# Side-chain changes in a minibinder against a DUF1878 protein

A loop methionine, flanked by a lysine and a phenylalanine, marks one side of an otherwise largely helical site on the DUF1878 domain-containing protein from an unclassified Exiguobacterium. A 69-residue minibinder addresses this site through its second and third helices and the loop between them.

Target sequence: MQKELELLKYQITLLKQMVNIDEMPFNDFLIDHDISKEQHKWIIDVMKILNYRFSYVKDSTDDYYNSVTDQFLEDYQFTGIDFNQFFEIKLPTFKEFDAVISKNLPADMENLYILTVMKNQKMFKELCTHLIDDSKN

Starting binder: MLTKKQRKIVAALEKVIETGDKSEAFDVIYSNDLGGPLGPVVDQFDEMFIDNDFSAEAVRELIELVKSA

Computed backbone of the complex, before any changes:
Amino acid sequence: MQKELELLKYQITLLKQMVNIDEMPFNDFLIDHDISKEQHKWIIDVMKILNYRFSYVKDSTDDYYNSVTDQFLEDYQFTGIDFNQFFEIKLPTFKEFDAVISKNLPADMENLYILTVMKNQKMFKELCTHLIDDSKN
Amino acid sequence: MLTKKQRKIVAALEKVIETGDKSEAFDVIYSNDLGGPLGPVVDQFDEMFIDNDFSAEAVRELIELVKSA
């Protein structure tokens, strides 16, 4: 088990040398911090909720948003986390992002860095810019 | 008839097929002005990204979803 893990880590390092990581800084982050596929999905799902809130702050009757939040609950109700406030149509804050995303990521993760690498990969650019700016308040 | 937004997304996805460059696709699909009837496009793109499946066939299916939205 441990030998196989060490071999896989070495092979990953070799593969990283073969690709242009500068174009995919979020993917590089996923690799460097040993982010699992489930944690990757968690990051995307959290950002998707926040991005819909950021885009639709004035209109809570969108049927598509309700389907997104229903799917989110279906996927994450097993955690026992209360998501009621997370779904409210309000301008997202960095404090809220930091608190929610941390629940399923490794401890001591610098979540501001996640926003930085996602922005640099052109993922949720306007949301990331807003949350980074809000982190300075 | 395709809207301006739909044409922009299709062009970005065609670039993924032609060159493998996903940067414009990330930009247009994860923008803050993409919602409503294009929401399912975001959902399918999420699955493709998480599964790392950007085969030409998978991308063409997404293009058809964009066109039908």

Nothing here is measured in the laboratory: all structures and outcomes are computed. Each variant is built on and compared with the reference, the best design up to that point. All mutations are in the binder.

## Helix 2 and the adjoining loop

Asp27Trp replaces an aspartate that forms a salt bridge with target Lys125 and meets target Lys122 through packing and a backbone hydrogen bond. The variant ranks far worse and cannot be placed reliably on the target. A bulky, neutral indole probably suits this position between lysines poorly.

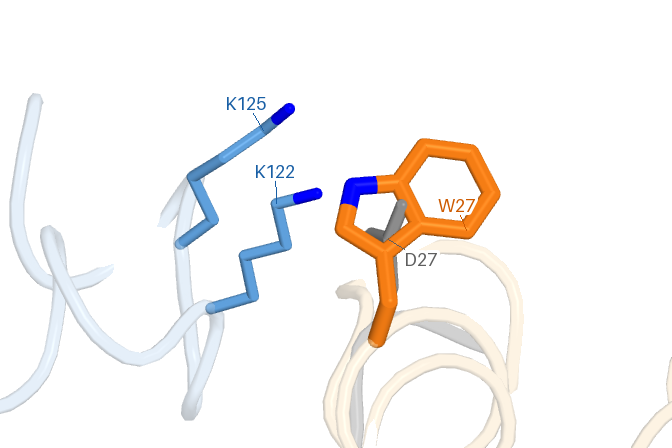
Asp27Trp beside target Lys122 and Lys125, with the old side chain in gray, the new one in orange and target residues in blue. Dashes in these pictures mark polar contacts in a single prediction; some don't hold up in repeat predictions, and the text doesn't count them.

Asp27Asn changes the same salt-bridging residue to an amide, while Leu34Tyr enlarges a loop residue that only grazes target Tyr52 and Tyr56. Together they are predicted to be severely damaging, and no dependable binding mode emerges. Loss of the negative charge is a plausible cause, but the tyrosine could also be responsible.

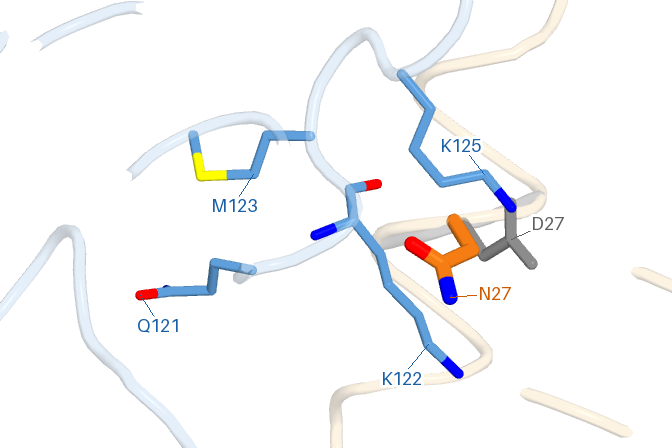
Asp27Asn, laid onto the earlier design's pose, with target Gln121, Lys122, Met123 and Lys125.

Asn32Pro alters a loop residue that lies against target Phe54 and Glu126, hydrogen bonding to Glu126 and, through the backbone, to Ser55. This variant outperforms the reference in silico and replaces it. Proline rests against all three residues without those hydrogen bonds, and binder Tyr30 gains a backbone hydrogen bond to target Asn51. The ring may hold the loop in a shape that fits the site.

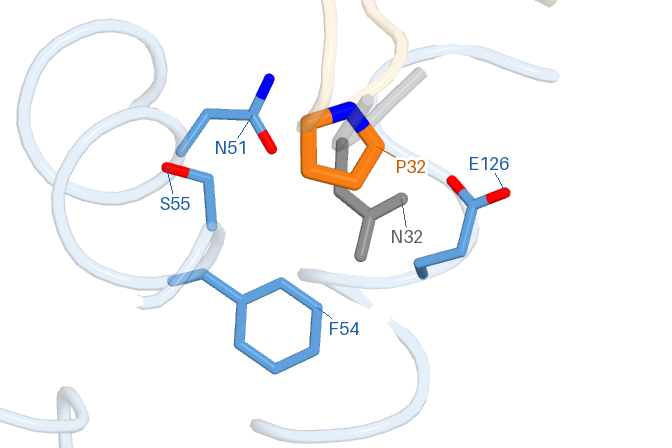
Asn32Pro with target Asn51, Phe54, Ser55 and Glu126.

Asp27Glu lengthens the acid that contacts target Lys122 and Lys125 and now also lies near the like-charged target Glu126. The mutation is predicted to be tolerated, without a gain, and is not kept. Glutamate preserves both lysine contacts, although binder Phe26 loses touch with Lys122. Charge appears to matter more here than exact length.

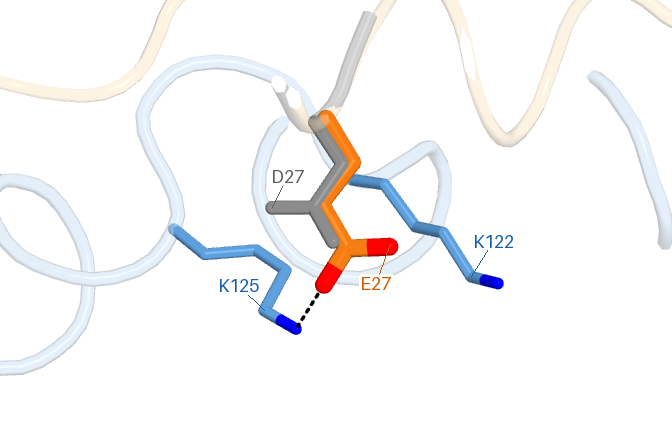
Asp27Glu with target Lys122 and Lys125.

Ser23Lys puts a long, basic side chain where serine touches target Lys122. The ranking is essentially unchanged, so serine stays. The lysine forms a salt bridge with target Glu23, but positions 23 and 26 of the binder both lose Lys122, and binder Asp46 sits close to target Asp45. These effects may cancel.

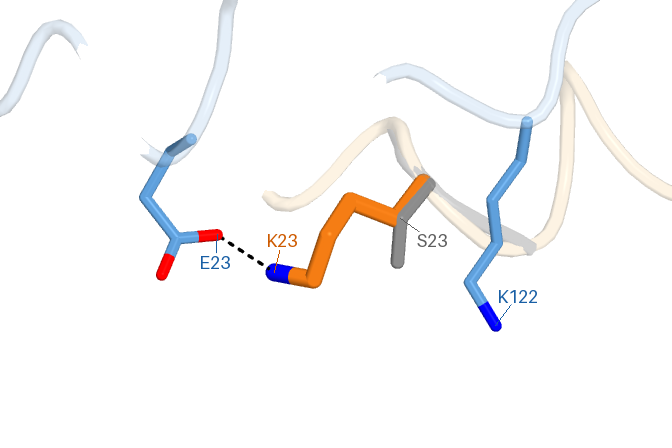
Ser23Lys with target Glu23 and Lys122.

Tyr30Ile removes a ring that lies against target Met123 and Phe124, at a position with a backbone hydrogen bond to target Asn51. Predicted binding is much worse, and the placement of the binder becomes uncertain. A shorter, β-branched side chain probably cannot cover this hydrophobic patch as the ring does.

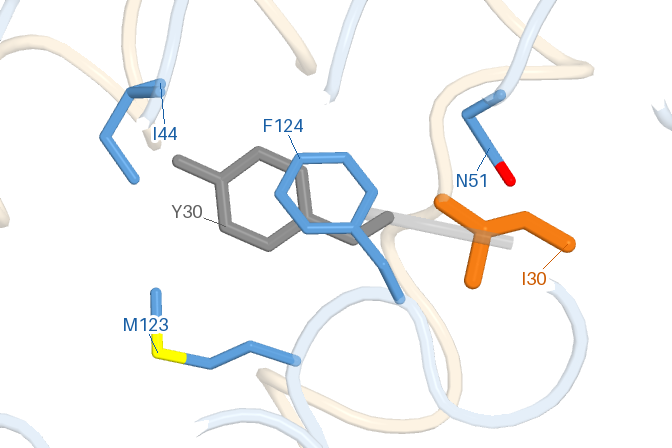
Tyr30Ile with target Ile44, Asn51, Met123 and Phe124.

## Helix 3 and its neighbours on helix 2

Phe26Trp enlarges a ring in contact with target Lys122 and Met123, and Asp43Glu extends an acid that bridges to target Lys48 and hydrogen bonds to target Tyr64. The pair ranks far below the reference. Tryptophan additionally reaches target Met24 and Gln121, while glutamate keeps the salt bridge but loses the hydrogen bond. Either side chain may be too large; their effects cannot be separated.

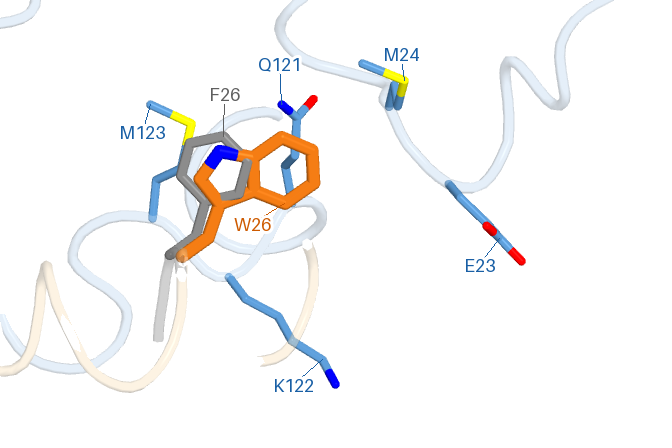
Phe26Trp with target Glu23, Met24, Gln121, Lys122 and Met123.

Phe49Leu trims a ring nestled among target Phe26, His40, Ile44 and Met123. The variant is predicted to bind more weakly. Leucine retains only Ile44 and Met123, and the binder shifts, making new contacts elsewhere but losing the salt bridge from its Asp27 to target Lys125. The full ring probably fills this pocket and helps set the binder's orientation.

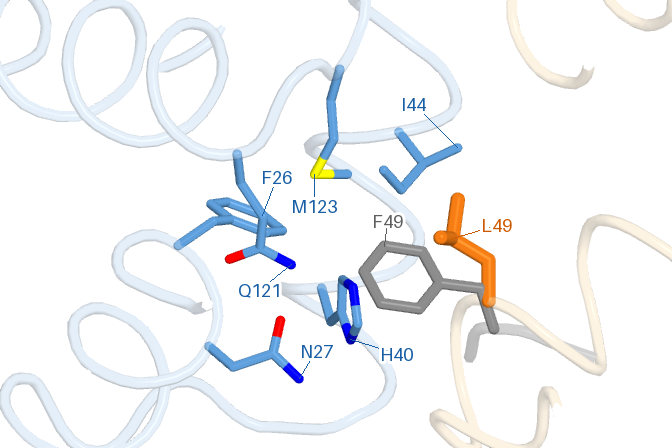
Phe49Leu with target Phe26, Asn27, His40, Ile44, Gln121 and Met123.

Ile50Tyr introduces an aromatic ring where isoleucine sits against target Lys37, His40 and Lys41. It underperforms badly in silico. Tyrosine trades Lys37 for target Ile44, which binder Asp46 no longer touches. The ring seems a poor match for a surface formed by the histidine and the aliphatic stems of the lysines.

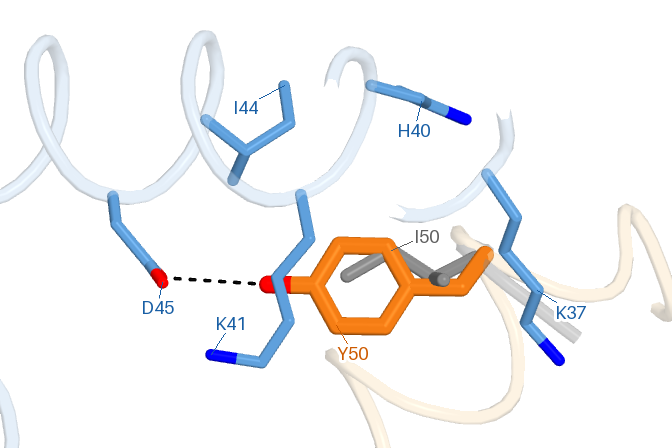
Ile50Tyr with target Lys37, His40, Lys41, Ile44 and Asp45.

Gly39Met adds a long side chain to helix 3, where glycine makes a backbone hydrogen bond to target Tyr64. The mutation is predicted to be highly damaging, and the complex has no well-defined arrangement. Methionine may be too long for the space beside that tyrosine.

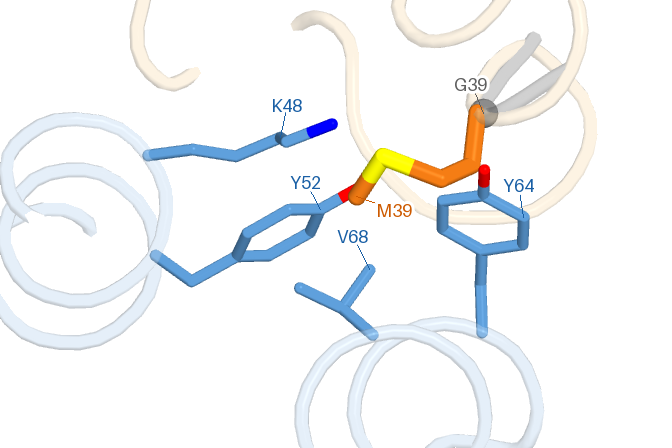
Gly39Met, laid onto the earlier design's pose, with target Lys48, Tyr52, Tyr64 and Val68.

Tyr30Asn and Ile50Ser place small polar residues at positions that cover target Met123 and Phe124, and target Lys37, His40 and Lys41, respectively. This variant ranks far worse, with no trustworthy docked structure. Both mutations remove nonpolar surface, a likely cause, though the share of each is unknown.

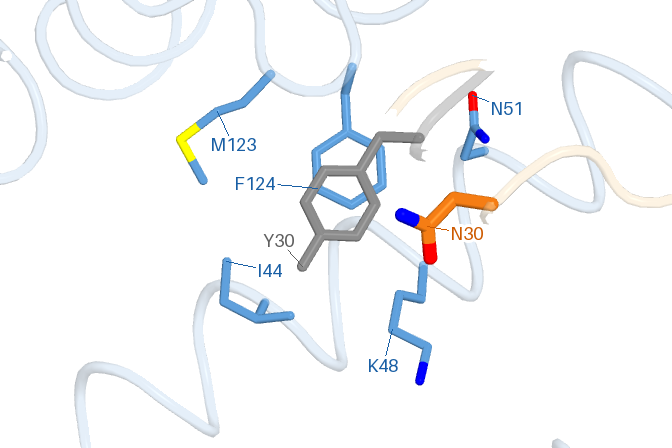
Tyr30Asn with target Ile44, Lys48, Asn51, Met123 and Phe124.

Ile50Ala, made alone, shortens the side chain lying against target Lys37, His40 and Lys41. Much weaker binding is predicted. Alanine merely brushes Lys37 and His40. Taken with the tyrosine result, this suggests that the position needs an aliphatic group of intermediate size.

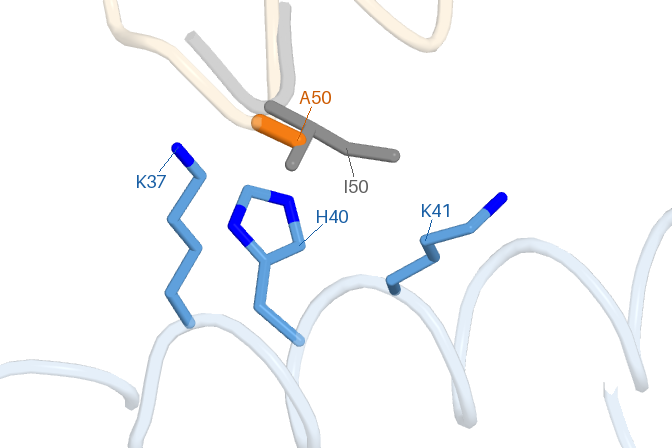
Ile50Ala with target Lys37, His40 and Lys41.

Asp43Met removes the carboxylate from the residue paired with target Lys48 and Tyr64. The variant falls far down the ranking. Methionine makes no persistent contact with the target, and binder Asp46 loses target Ile44. The position probably needs a well-placed acid, which nonpolar bulk cannot replace.

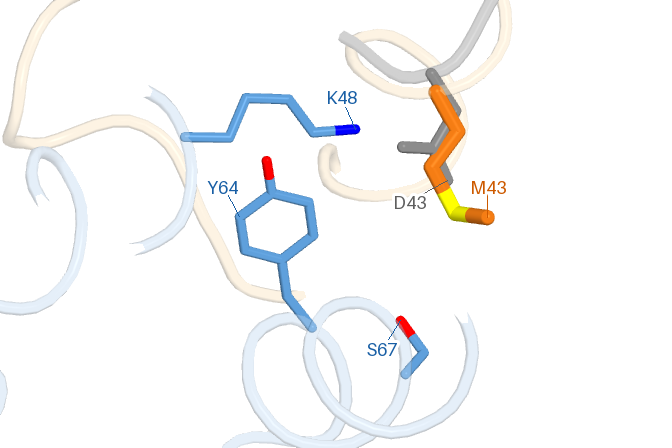
Asp43Met with target Lys48, Tyr64 and Ser67.

Ser23His changes the serine beside target Lys122, and Tyr30Leu replaces the ring over target Met123 and Phe124. The combination is predicted to bind worse. Histidine touches target Met24, Lys122 and Met123 and hydrogen bonds to Gln121. Leucine keeps Phe124 and the backbone bond to Asn51, but exchanges Met123 for target Lys48. The binder shifts, and its Asp27 loses target Lys125 as its Asp21 pairs with Lys122. The new contacts apparently fail to compensate, although neither mutation can be singled out.

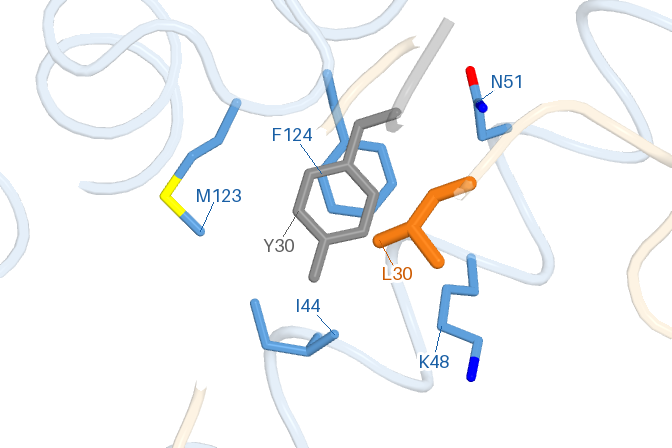
Tyr30Leu with target Ile44, Lys48, Asn51, Met123 and Phe124.

## The surface around target Lys48 and Tyr64

Asp46Ser removes an acid that rests against target Ile44 and forms a salt bridge with target Lys48. The variant is predicted to bind more tightly and becomes the reference, retaining Pro32. Serine scarcely meets either residue, but binder Val42 now contacts Lys48 and binder Ile50 reaches Ile44. A smaller, neutral residue may let the helix settle closer, and it avoids burying a charge against isoleucine.

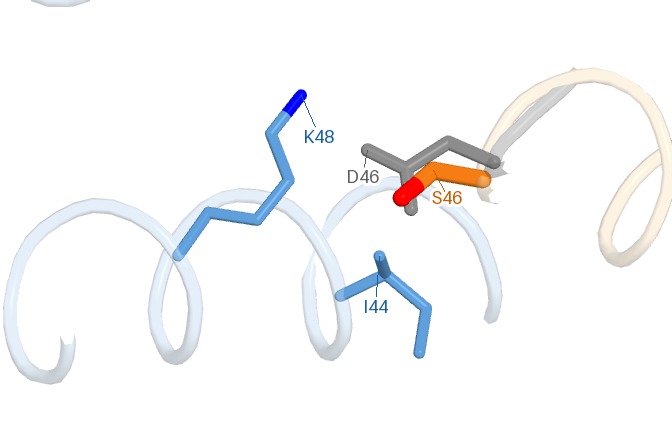
Asp46Ser with target Ile44 and Lys48.

Val42Trp greatly enlarges the residue now lying along target Lys48. It ranks worse. Tryptophan keeps Lys48 and adds target Ile44 and Phe124, so the contacts alone do not explain the decline. The indole may crowd a closely fitted part of the interface.

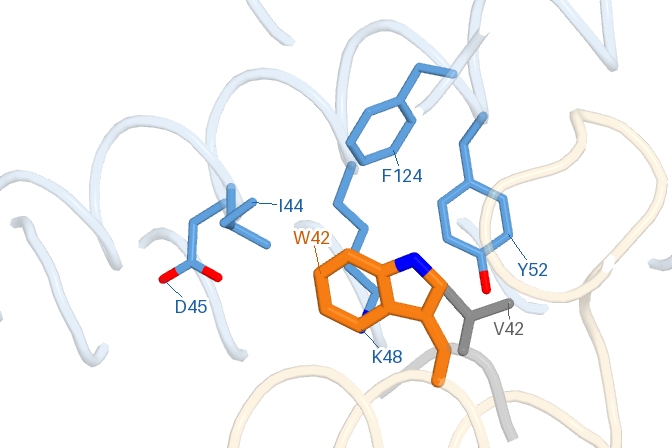
Val42Trp with target Ile44, Asp45, Lys48, Tyr52 and Phe124.

Leu34Phe modifies a loop residue in marginal contact with target Tyr52, while Asp43Arg reverses the charge of the residue engaging target Lys48 and Tyr64. The variant is predicted to bind far worse, and its position on the target is unresolved. Repulsion between arginine and Lys48 is plausible, but a contribution from the phenylalanine cannot be excluded.

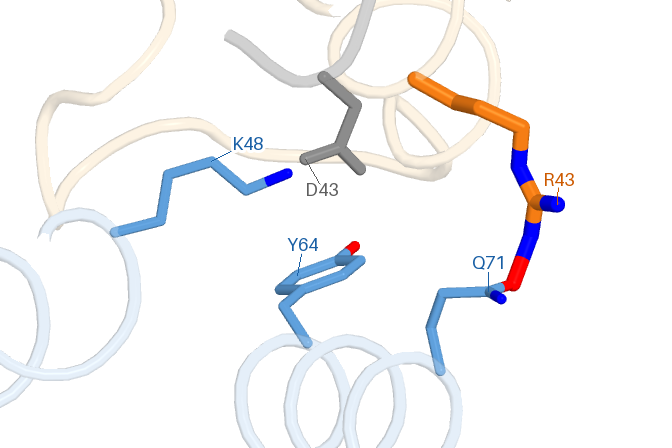
Asp43Arg with target Lys48, Tyr64 and Gln71.

Pro37Glu changes a loop residue with no lasting target contact, and Gly39Val adds a side chain where glycine now only skims target Tyr52 and Tyr64. The pair is predicted to be advantageous, and both mutations enter the reference. Valine fits against Tyr52, Tyr64 and target Val68, while glutamate makes no stable contact. Binder Pro40 loses touch with Tyr64, and binder Asp43 loses its hydrogen bond to it. Compact valine may fill a space that methionine could not use in the earlier background, although an effect of Glu37 on the loop remains possible.

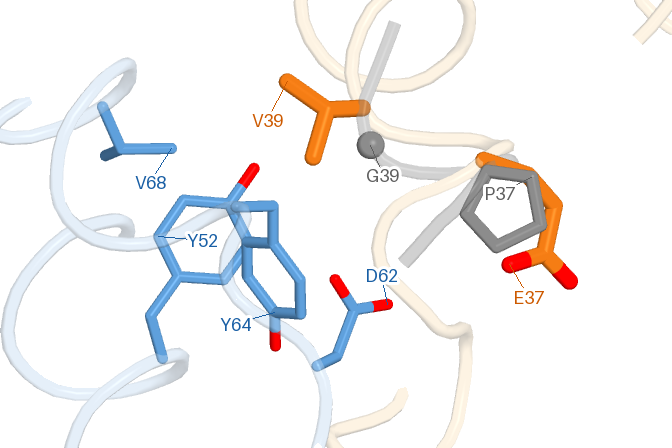
Gly39Val and Pro37Glu with target Tyr52, Asp62, Tyr64 and Val68.

## The target loop at Lys122 and neighbouring Lys125

In this background, Asp27Glu again extends the acid that bridges to target Lys125, lies near target Glu126, and meets target Lys122 through packing and a backbone hydrogen bond. The variant ranks about level with the reference, and aspartate is retained. Glutamate preserves these lysine interactions and is no longer close to Glu126, with no evident benefit.

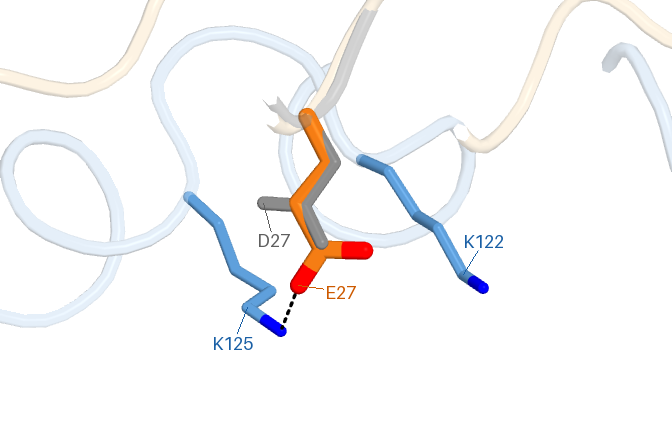
Asp27Glu in the later reference, with target Lys122 and Lys125.

## The resulting interface

The best design carries Asn32Pro, Pro37Glu, Gly39Val and Asp46Ser. It ranks far better than the starting binder, and its interface is predicted with confidence.

Final binder: MLTKKQRKIVAALEKVIETGDKSEAFDVIYSPDLGGELVPVVDQFSEMFIDNDFSAEAVRELIELVKSA

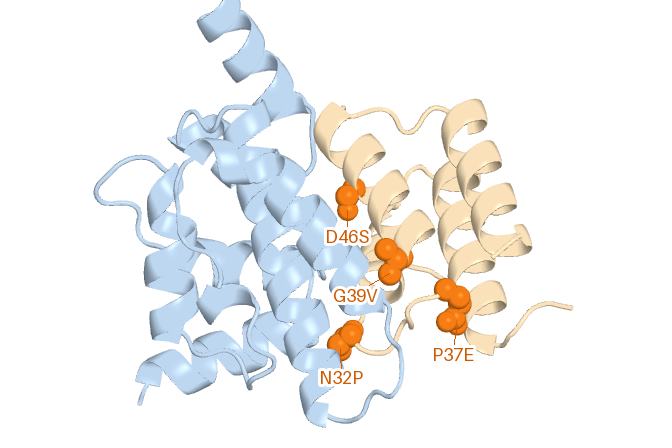
The whole final complex, with the target in pale blue, the binder in pale orange and side chains that differ from the start as orange spheres.

The predictions favor a nonpolar core of closely matched side chains. Binder Tyr30 covers target Met123 and Phe124, and binder Phe49 fills the pocket of target Phe26, Asn27, His40, Ile44 and Met123; both fare best as aromatics. Position 50 prefers a medium aliphatic residue against target Lys37, His40 and Lys41. Binder Phe26 also meets Met123, but is varied only in combination.

Around this core, the predictions favor acids facing target lysines: aspartate or glutamate at 27 for Lys125, and aspartate at 43 for Lys48. Binder Asp51 pairs with Lys37, though it is untested. Position 46 does better with small, neutral serine, even at the cost of a salt bridge. Proline is favored at 32, against target Phe54, Ser55 and Glu126, as is valine at 39, tested together with Glu37, against target Tyr52, Tyr64 and Val68.

The changes to avoid, according to these predictions, are removing the acid at 27 or 43, shrinking the side chain at 30, 49 or 50, and introducing methionine at 39, tryptophan at 42 or tyrosine at 50. Touching more target residues does not by itself improve predicted binding.